# Reshaping a nanobody against the acid stress chaperone HdeA

The nanobody covers a mostly helical surface of mycobacterial HdeA, where nonpolar side chains lie among acidic and basic ones. All structures and binding outcomes here are computed, and none has been measured.

Target sequence: MKRLAVAVAASTMVLISGCSGASNDGGDTTCKDFLAMRVNDKDAAVAKMLKRREARNASTGDVDDKRTLLIGLCQPDDKQGTKISDLA

Starting nanobody: QVQLQESGGGLVQAGGSLRLSCAASAAIFSFEYVGWYRQAPGKERAAAAAANGGGSVVAADSVKGRFTISRDNAKNTVYLQMNSLKPEDTAVYYCAALREEEPGTFYWGQGTQVTVSS

Structure prediction before any mutation:
């Protein structure tokens, strides 16, 4: 990949990371990272995951229920590297 | 340090009911998550039902409609009402919790045995 292609990809990723700092990986968030998040960040990851699935904003109730479900599904040691989108 | 203690397990016939209690040594209103897990012989421990501080309640499909989780913040106690019990519900039941102050750190009880005879 030439430097020009990297610069284009970097500008896209920089805009995402430069505005909010840590990126929100949505459904690509691992269980390890998800469980270590504070509640608001967990909700942001879940909301992004659900929006991608349905192409619209999820309700606060759906986000709340999904977060609670995912905490339970993520707990086992063999799930720590698993993406939350693969569990629920 | 949070300590959780389960009680209310025992032997019950299929179709019966039990109510499990999980008493916490700290105020449960600050818990991000409280859940009941179960481990049947030879199986991994799995979540059965859970609640958060905001009123969300979820349950595994295998127990949905039969198990109900509730909390009494004044008594620092979480309950699992188990109805229409089946032999496949036989397991050690564990209470588990996450505190908002310690993301990612689960606190566990010691477990209580539930045995459902046919």
């Amino acid at each position: 990949m030439k430097r020009l292609a990297v610069a284009v990809a970097a500008s896209t990723m920089v805009l995402i990371s430069g505005c909010s700092g840590a990126s929100n990986d949505g459904g690509d968030t691992t269980c390890k990272d998800f469980l270590a998040m504070r509640v608001n960040d967990k909700d942001a990851a879940v909301a992004k995951m659900l929006k991608r699935r349905e192409a619209r904003n999820a309700s606060t109730g759906d986000v709340d229920d999904k977060r609670t479900l995912l905490i339970g599904l993520c707990q086992p040691d063999d799930k720590q590297g698993t993406k939350i989108s693969d569990l629920a | 340090q949070v300590q959780l203690q389960e009680s209310g397990g025992g032997l019950v016939q299929a179709g019966g009911s039990l109510r499990l209690s999980c008493a916490a040594s700290a105020a449960i209103f600050s818990f991000e998550y409280v859940g009941w897990y179960r481990q049947a012989p030879g199986k991994e421990r799995a979540a059965a039902a859970a609640a958060n501080g905001g009123g969300s309640v979820v349950a595994a499909d295998s127990v949905k409609g039969r198990f109900t989780i509730s909390r009494d913040n004044a008594k620092n106690t979480v309950y699992l009402q188990m109805n229409s019990l089946k032999p496949e519900d036989t397991a050690v039941y564990y209470c588990a919790a996450l505190r908002e102050e310690e993301p990612g750190t689960f606190y566990w009880g010691q477990g209580t045995q539930v045995t459902v005879s046919s």

Residues are numbered sequentially along each chain, without an antibody numbering scheme. Every replacement is in the nanobody, and each candidate is compared with the parent sequence, the best design so far.

## 1. S56K and F106H

With S56K and F106H, the candidate is far less likely to bind, by the model. In CDR2, S56 hydrogen-bonds to target D65 and T68, while lysine pairs only with D65. In CDR3, F106 lies against target L35, I71 and Q75, while the more polar histidine keeps only Q75. Either loss could be responsible.

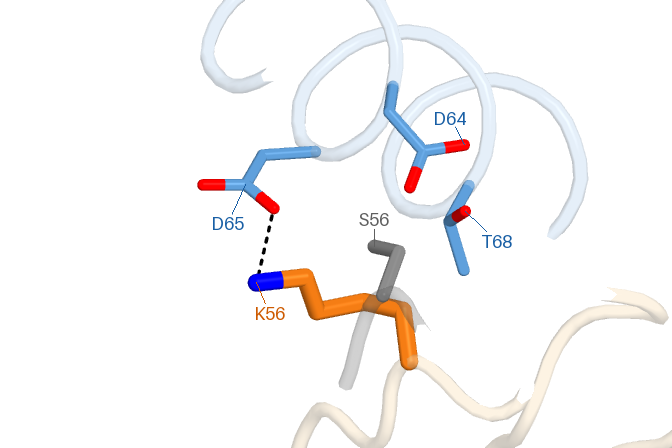
S56K beside target D64, D65 and T68, with the old side chain gray, the new one orange and target residues blue. Here and below, any dashes link polar atoms that lie close in one sampled model; the text follows the consensus of the predictions, so the two can differ.

## 2. E32L, Y33G and S56N

The model rates E32L, Y33G and S56N together as much less likely to bind. In CDR1, leucine cannot form E32's salt bridge to target K42, and glycine removes the ring that covers target T68, I71 and G72. N56 loses the serine's hydrogen bonds, and the nanobody shifts.

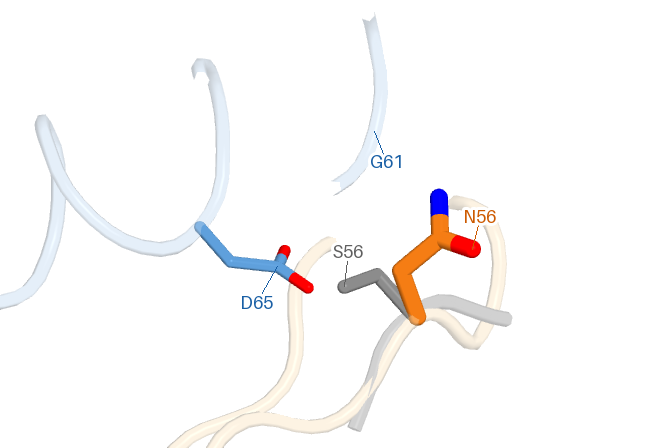
S56N near target G61 and D65, with the old binder laid onto the new pose.

## 3. G54R and E101D

G54R with E101D is more likely to bind, by the model, and becomes the parent sequence. In CDR2, G54 only grazes target D64. Arginine rests against it and forms a salt bridge with target D43, despite the nearby positive R67. CDR3 position 101 makes little contact either way, so the arginine is the likelier contributor.

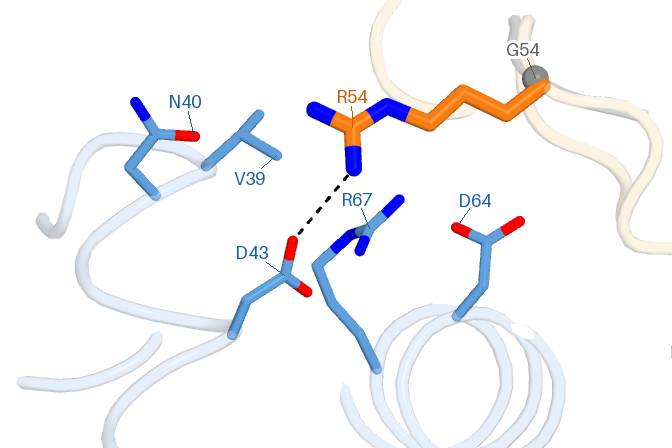
G54R among target V39, N40, D43, D64 and R67.

## 4. R54V, L98H and E100I

Binding becomes far less likely in the model after R54V, L98H and E100I. Short, uncharged valine gives up the bridge to target D43. In CDR3, histidine loosens L98's nonpolar contact with target I71, and position 100 loses its faint contacts. The first two changes plausibly matter most.

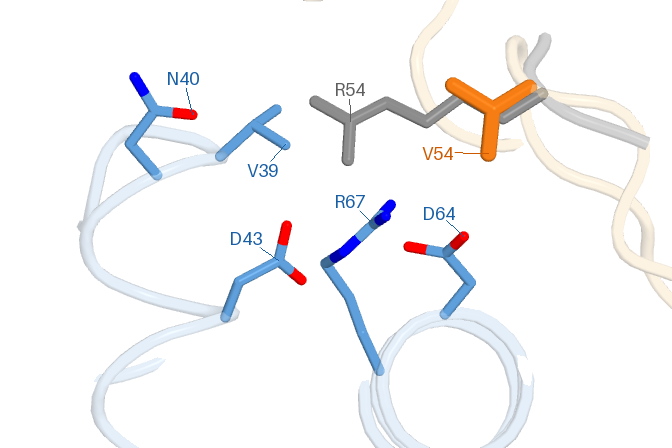
R54V among target V39, N40, D43, D64 and R67.

## 5. Y33F, P103F and F106Y

Combining Y33F, P103F and F106Y leaves a candidate much less likely to bind, by the model. No reliable pose emerges, so contacts cannot explain the result. In the parent, CDR3's P103 sits against target A36 and M37, where a bulky, less constrained phenylalanine might fit poorly.

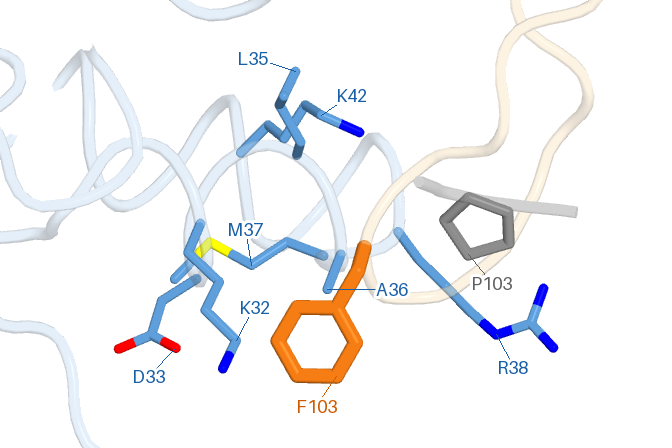
P103F near target A36, M37 and R38, with the variant laid onto the earlier design's pose.

## 6. E32D, Y33N and A51Q

E32D, Y33N and A51Q sharply lower the modelled likelihood of binding. The pose is again too uncertain to read. Aspartate shortens the reach toward target K42, asparagine removes the ring over target I71, and glutamine adds bulk in CDR2 near target T68, but any blame is conjecture.

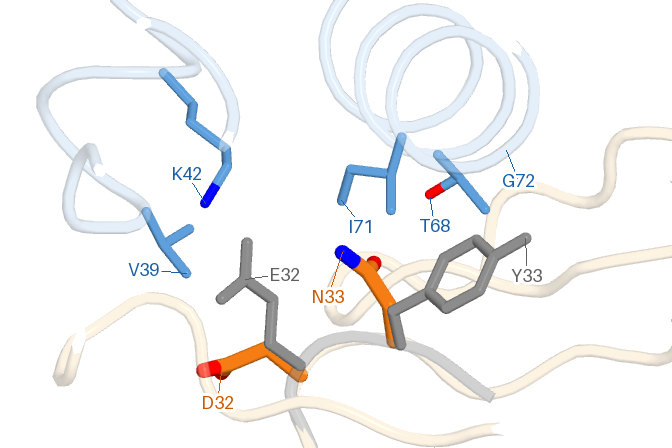
Y33N and E32D near target V39, K42, T68 and I71, with the variant laid onto the earlier design's pose.

## 7. V58I and G104H

A candidate carrying V58I and G104H is far less likely to bind, the model predicts. In CDR2, isoleucine keeps V58's contacts with target T68 and L69 but loses D65. In CDR3, histidine retains G104's backbone hydrogen bond to target L35 and adds packing. These modest changes do not explain so large a drop.

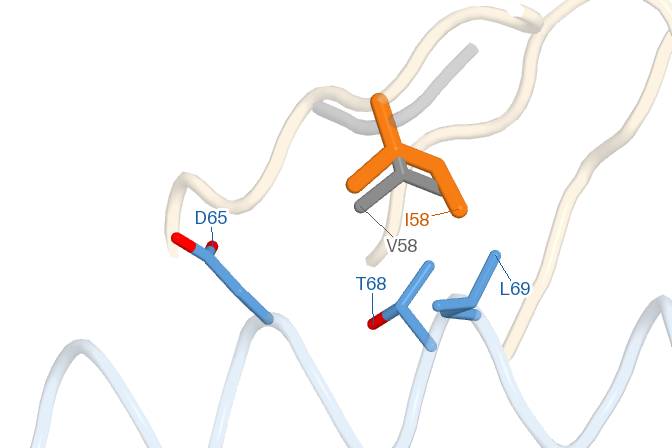
V58I beside target D65, T68 and L69.

## 8. S56N, L98F and P103K

By the model, S56N, L98F and P103K make binding much less likely. F98 still meets target I71, but N56 forfeits the serine's hydrogen bonds and K103 leaves target A36 and M37. The pose moves, separating binder E32 from target K42, so the damage appears to spread beyond the replaced residues.

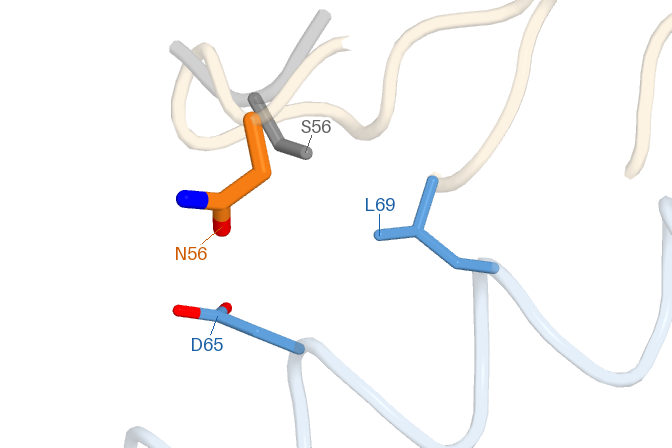
S56N near target D65 and L69, with the old binder laid onto the new pose.

## 9. Y33G and V58T

With Y33G and V58T, the predicted chance of binding falls steeply. Glycine abandons all of the tyrosine's contacts, and the more polar T58 loses target T68. Binder S56 also loses its hydrogen bond to that threonine, suggesting that these residues cover it jointly.

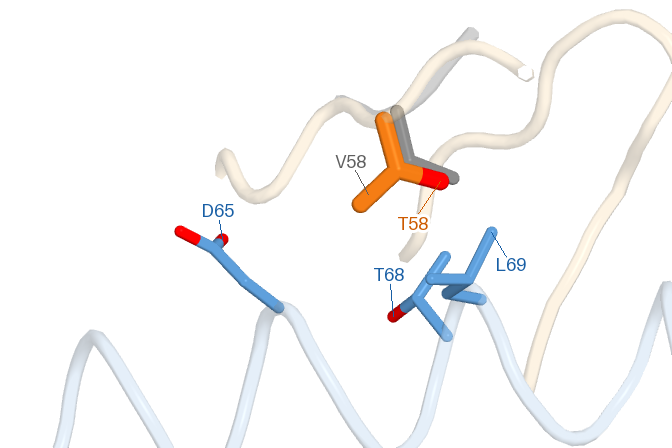
V58T beside target D65, T68 and L69.

## 10. V57A and F106Y

V57A with F106Y is about as likely to bind as the parent, by the model, and is not kept. CDR2 position 57 only brushes target D65 either way. Y106 preserves the ring's packing and adds a hydrogen bond to the backbone of target I71. This tolerance suggests F106Y alone does not account for candidate 5.

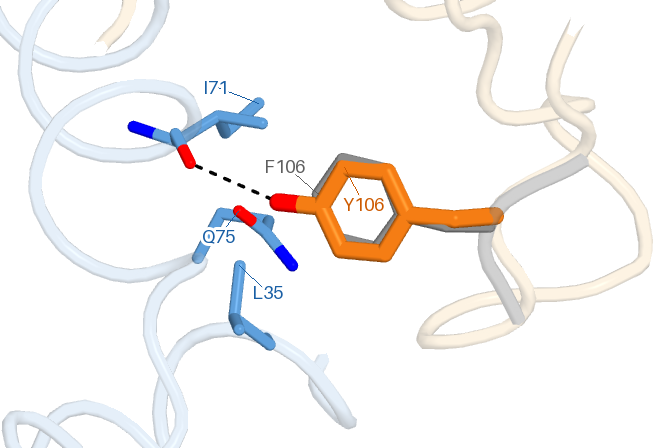
F106Y against target L35, I71 and Q75.

## 11. V57L and F106R

The model finds V57L with F106R less likely to bind. L57 reaches target T68. R106 gains a salt bridge to target D77 and a hydrogen bond to the backbone of Q75, but leaves I71. The new polar contacts may not repay the lost aromatic cover.

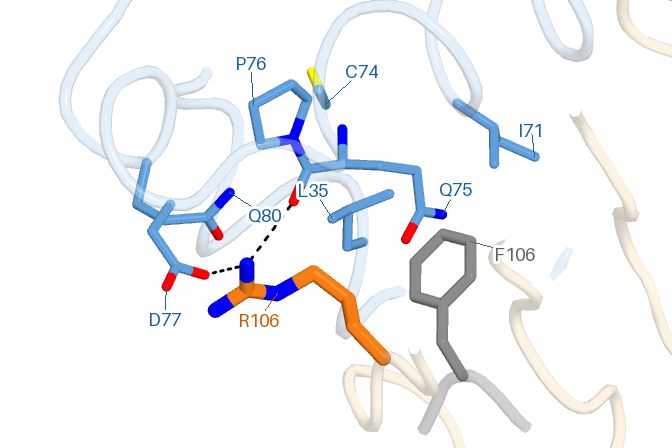
F106R among target L35, I71, Q75, D77 and Q80.

## 12. A50Y, S56N and E100F

After A50Y, S56N and E100F, the candidate is less likely to bind, by the model. Two lightly engaged positions gain packing: Y50 in CDR2 on target T68, L69 and G72, and F100 on target V39. However, N56 makes no hydrogen bonds and binder R54 trades target D43 for D64. Added bulk seems a poor substitute for the original polar arrangement.

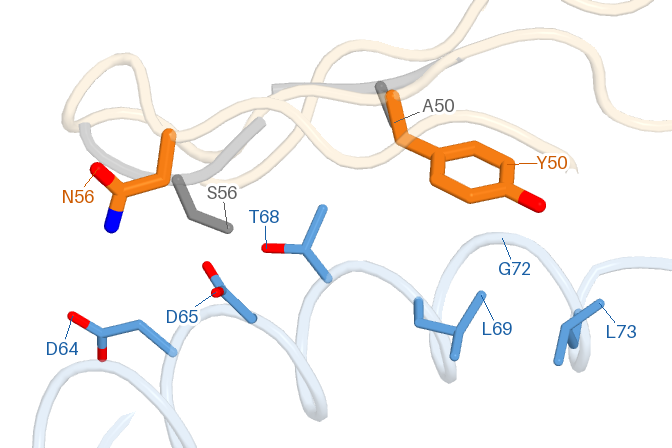
S56N and A50Y near target D64, D65, T68, L69 and G72.

## 13. Y33H, A50G and V57F

Y33H, A50G and V57F leave the modelled likelihood of binding essentially unchanged, and the parent stays. Histidine still covers target T68 and I71, though not G72, suggesting that a smaller ring can serve. Positions 50 and 57 remain at the fringe of the interface.

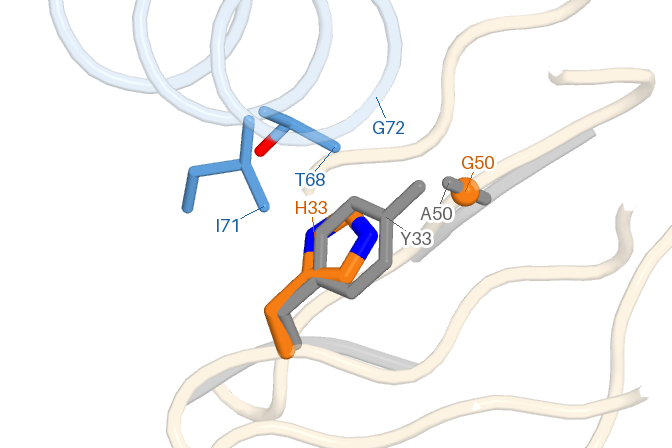
Y33H and A50G beside target T68, I71 and G72.

## 14. F29S, N52S and E100D

F29S, N52S and E100D yield a candidate more likely to bind, by the model, and it becomes the parent sequence. In CDR2, serine keeps N52's hydrogen bond to target D64 but drops the one to T68. Binder R54 gains contact with target V39 and a hydrogen bond to N40, while binder S56 adds a backbone bond to D64. Position 29 in CDR1 and position 100 hardly engage the target. The smaller S52 may let CDR2 settle, though it is not tested alone.

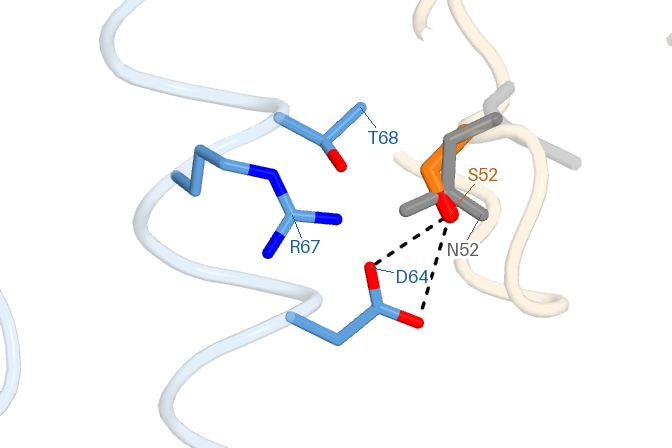
N52S beside target D64, R67 and T68.

## 15. S52K, S56D and D101Y

S52K, S56D and D101Y make binding far less likely in the model. K52 bridges to target D64 and D65, and Y101 reaches target V39, R67 and I71. Yet D56 loses its contacts, perhaps repelled by those aspartates, and the pose shifts, breaking binder E32's bridge to target K42.

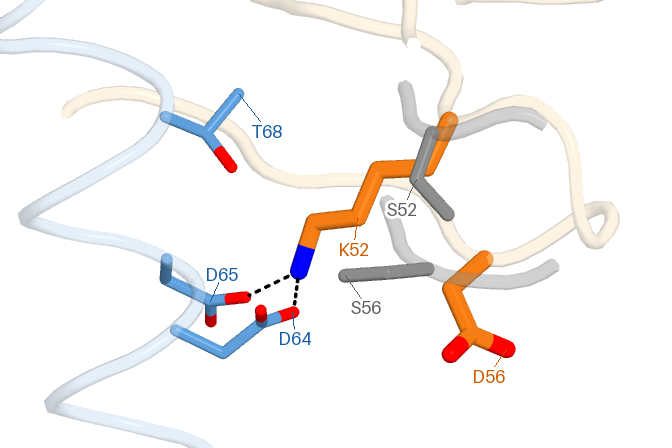
S52K and S56D near target D64, D65 and T68, with the old binder laid onto the new pose.

## 16. Y33V, S56K and G104D

With Y33V, S56K and G104D, the candidate is much less likely to bind, by the model. Valine loses target I71, lysine loses the hydrogen bonds to target D64 and D65, and D104 lets go of target L35. The nanobody adopts a different pose, possibly because all three loops lose a foothold.

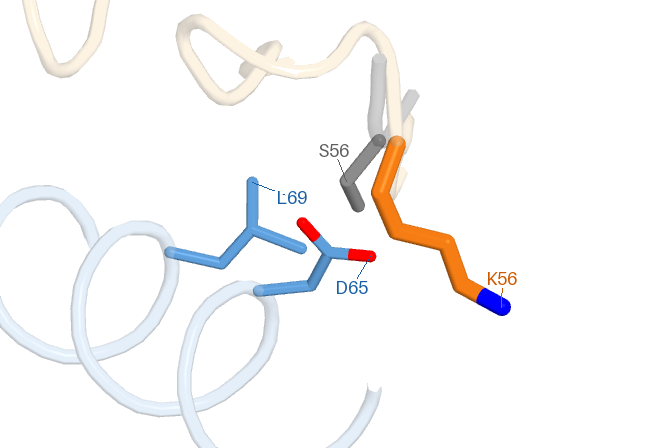
S56K near target D65 and L69, with the old binder laid onto the new pose.

## What this target wants from a binder

Candidate 14 is the best overall, carrying F29S, N52S, G54R, E100D and E101D. By the model, it is far more likely to bind than the starting nanobody, and its interface is confidently predicted.

Final sequence: QVQLQESGGGLVQAGGSLRLSCAASAAISSFEYVGWYRQAPGKERAAAAAASGRGSVVAADSVKGRFTISRDNAKNTVYLQMNSLKPEDTAVYYCAALRDDEPGTFYWGQGTQVTVSS

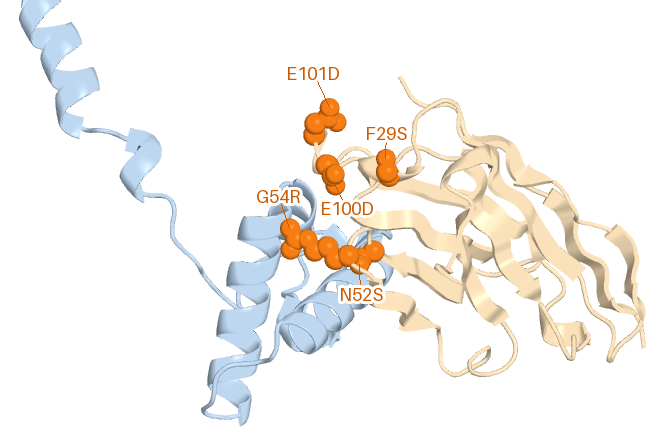
The final complex, with the target pale blue, the binder pale orange and side chains that differ from the start as orange spheres.

The predictions favor small hydrogen-bonding residues, S52 and S56, against target D64 and D65, with the long, positive R54 reaching target N40 and D43. They favor nonpolar cover for target L35, T68 and I71, supplied by V58, L98 and rings at 33 and 106. Histidine appears acceptable at 33, and tyrosine at 106. Binder E32 pairs with target K42, while P103 and G104 hold CDR3 against target L35 to R38.

Because replacements always come in groups, these preferences are inferences. The predictions argue against larger or charged residues at 56, removing the ring at 33, a basic residue at 106, and disturbing P103 or G104. Extra salt bridges or bulk are not favored when they displace the contacts already in place.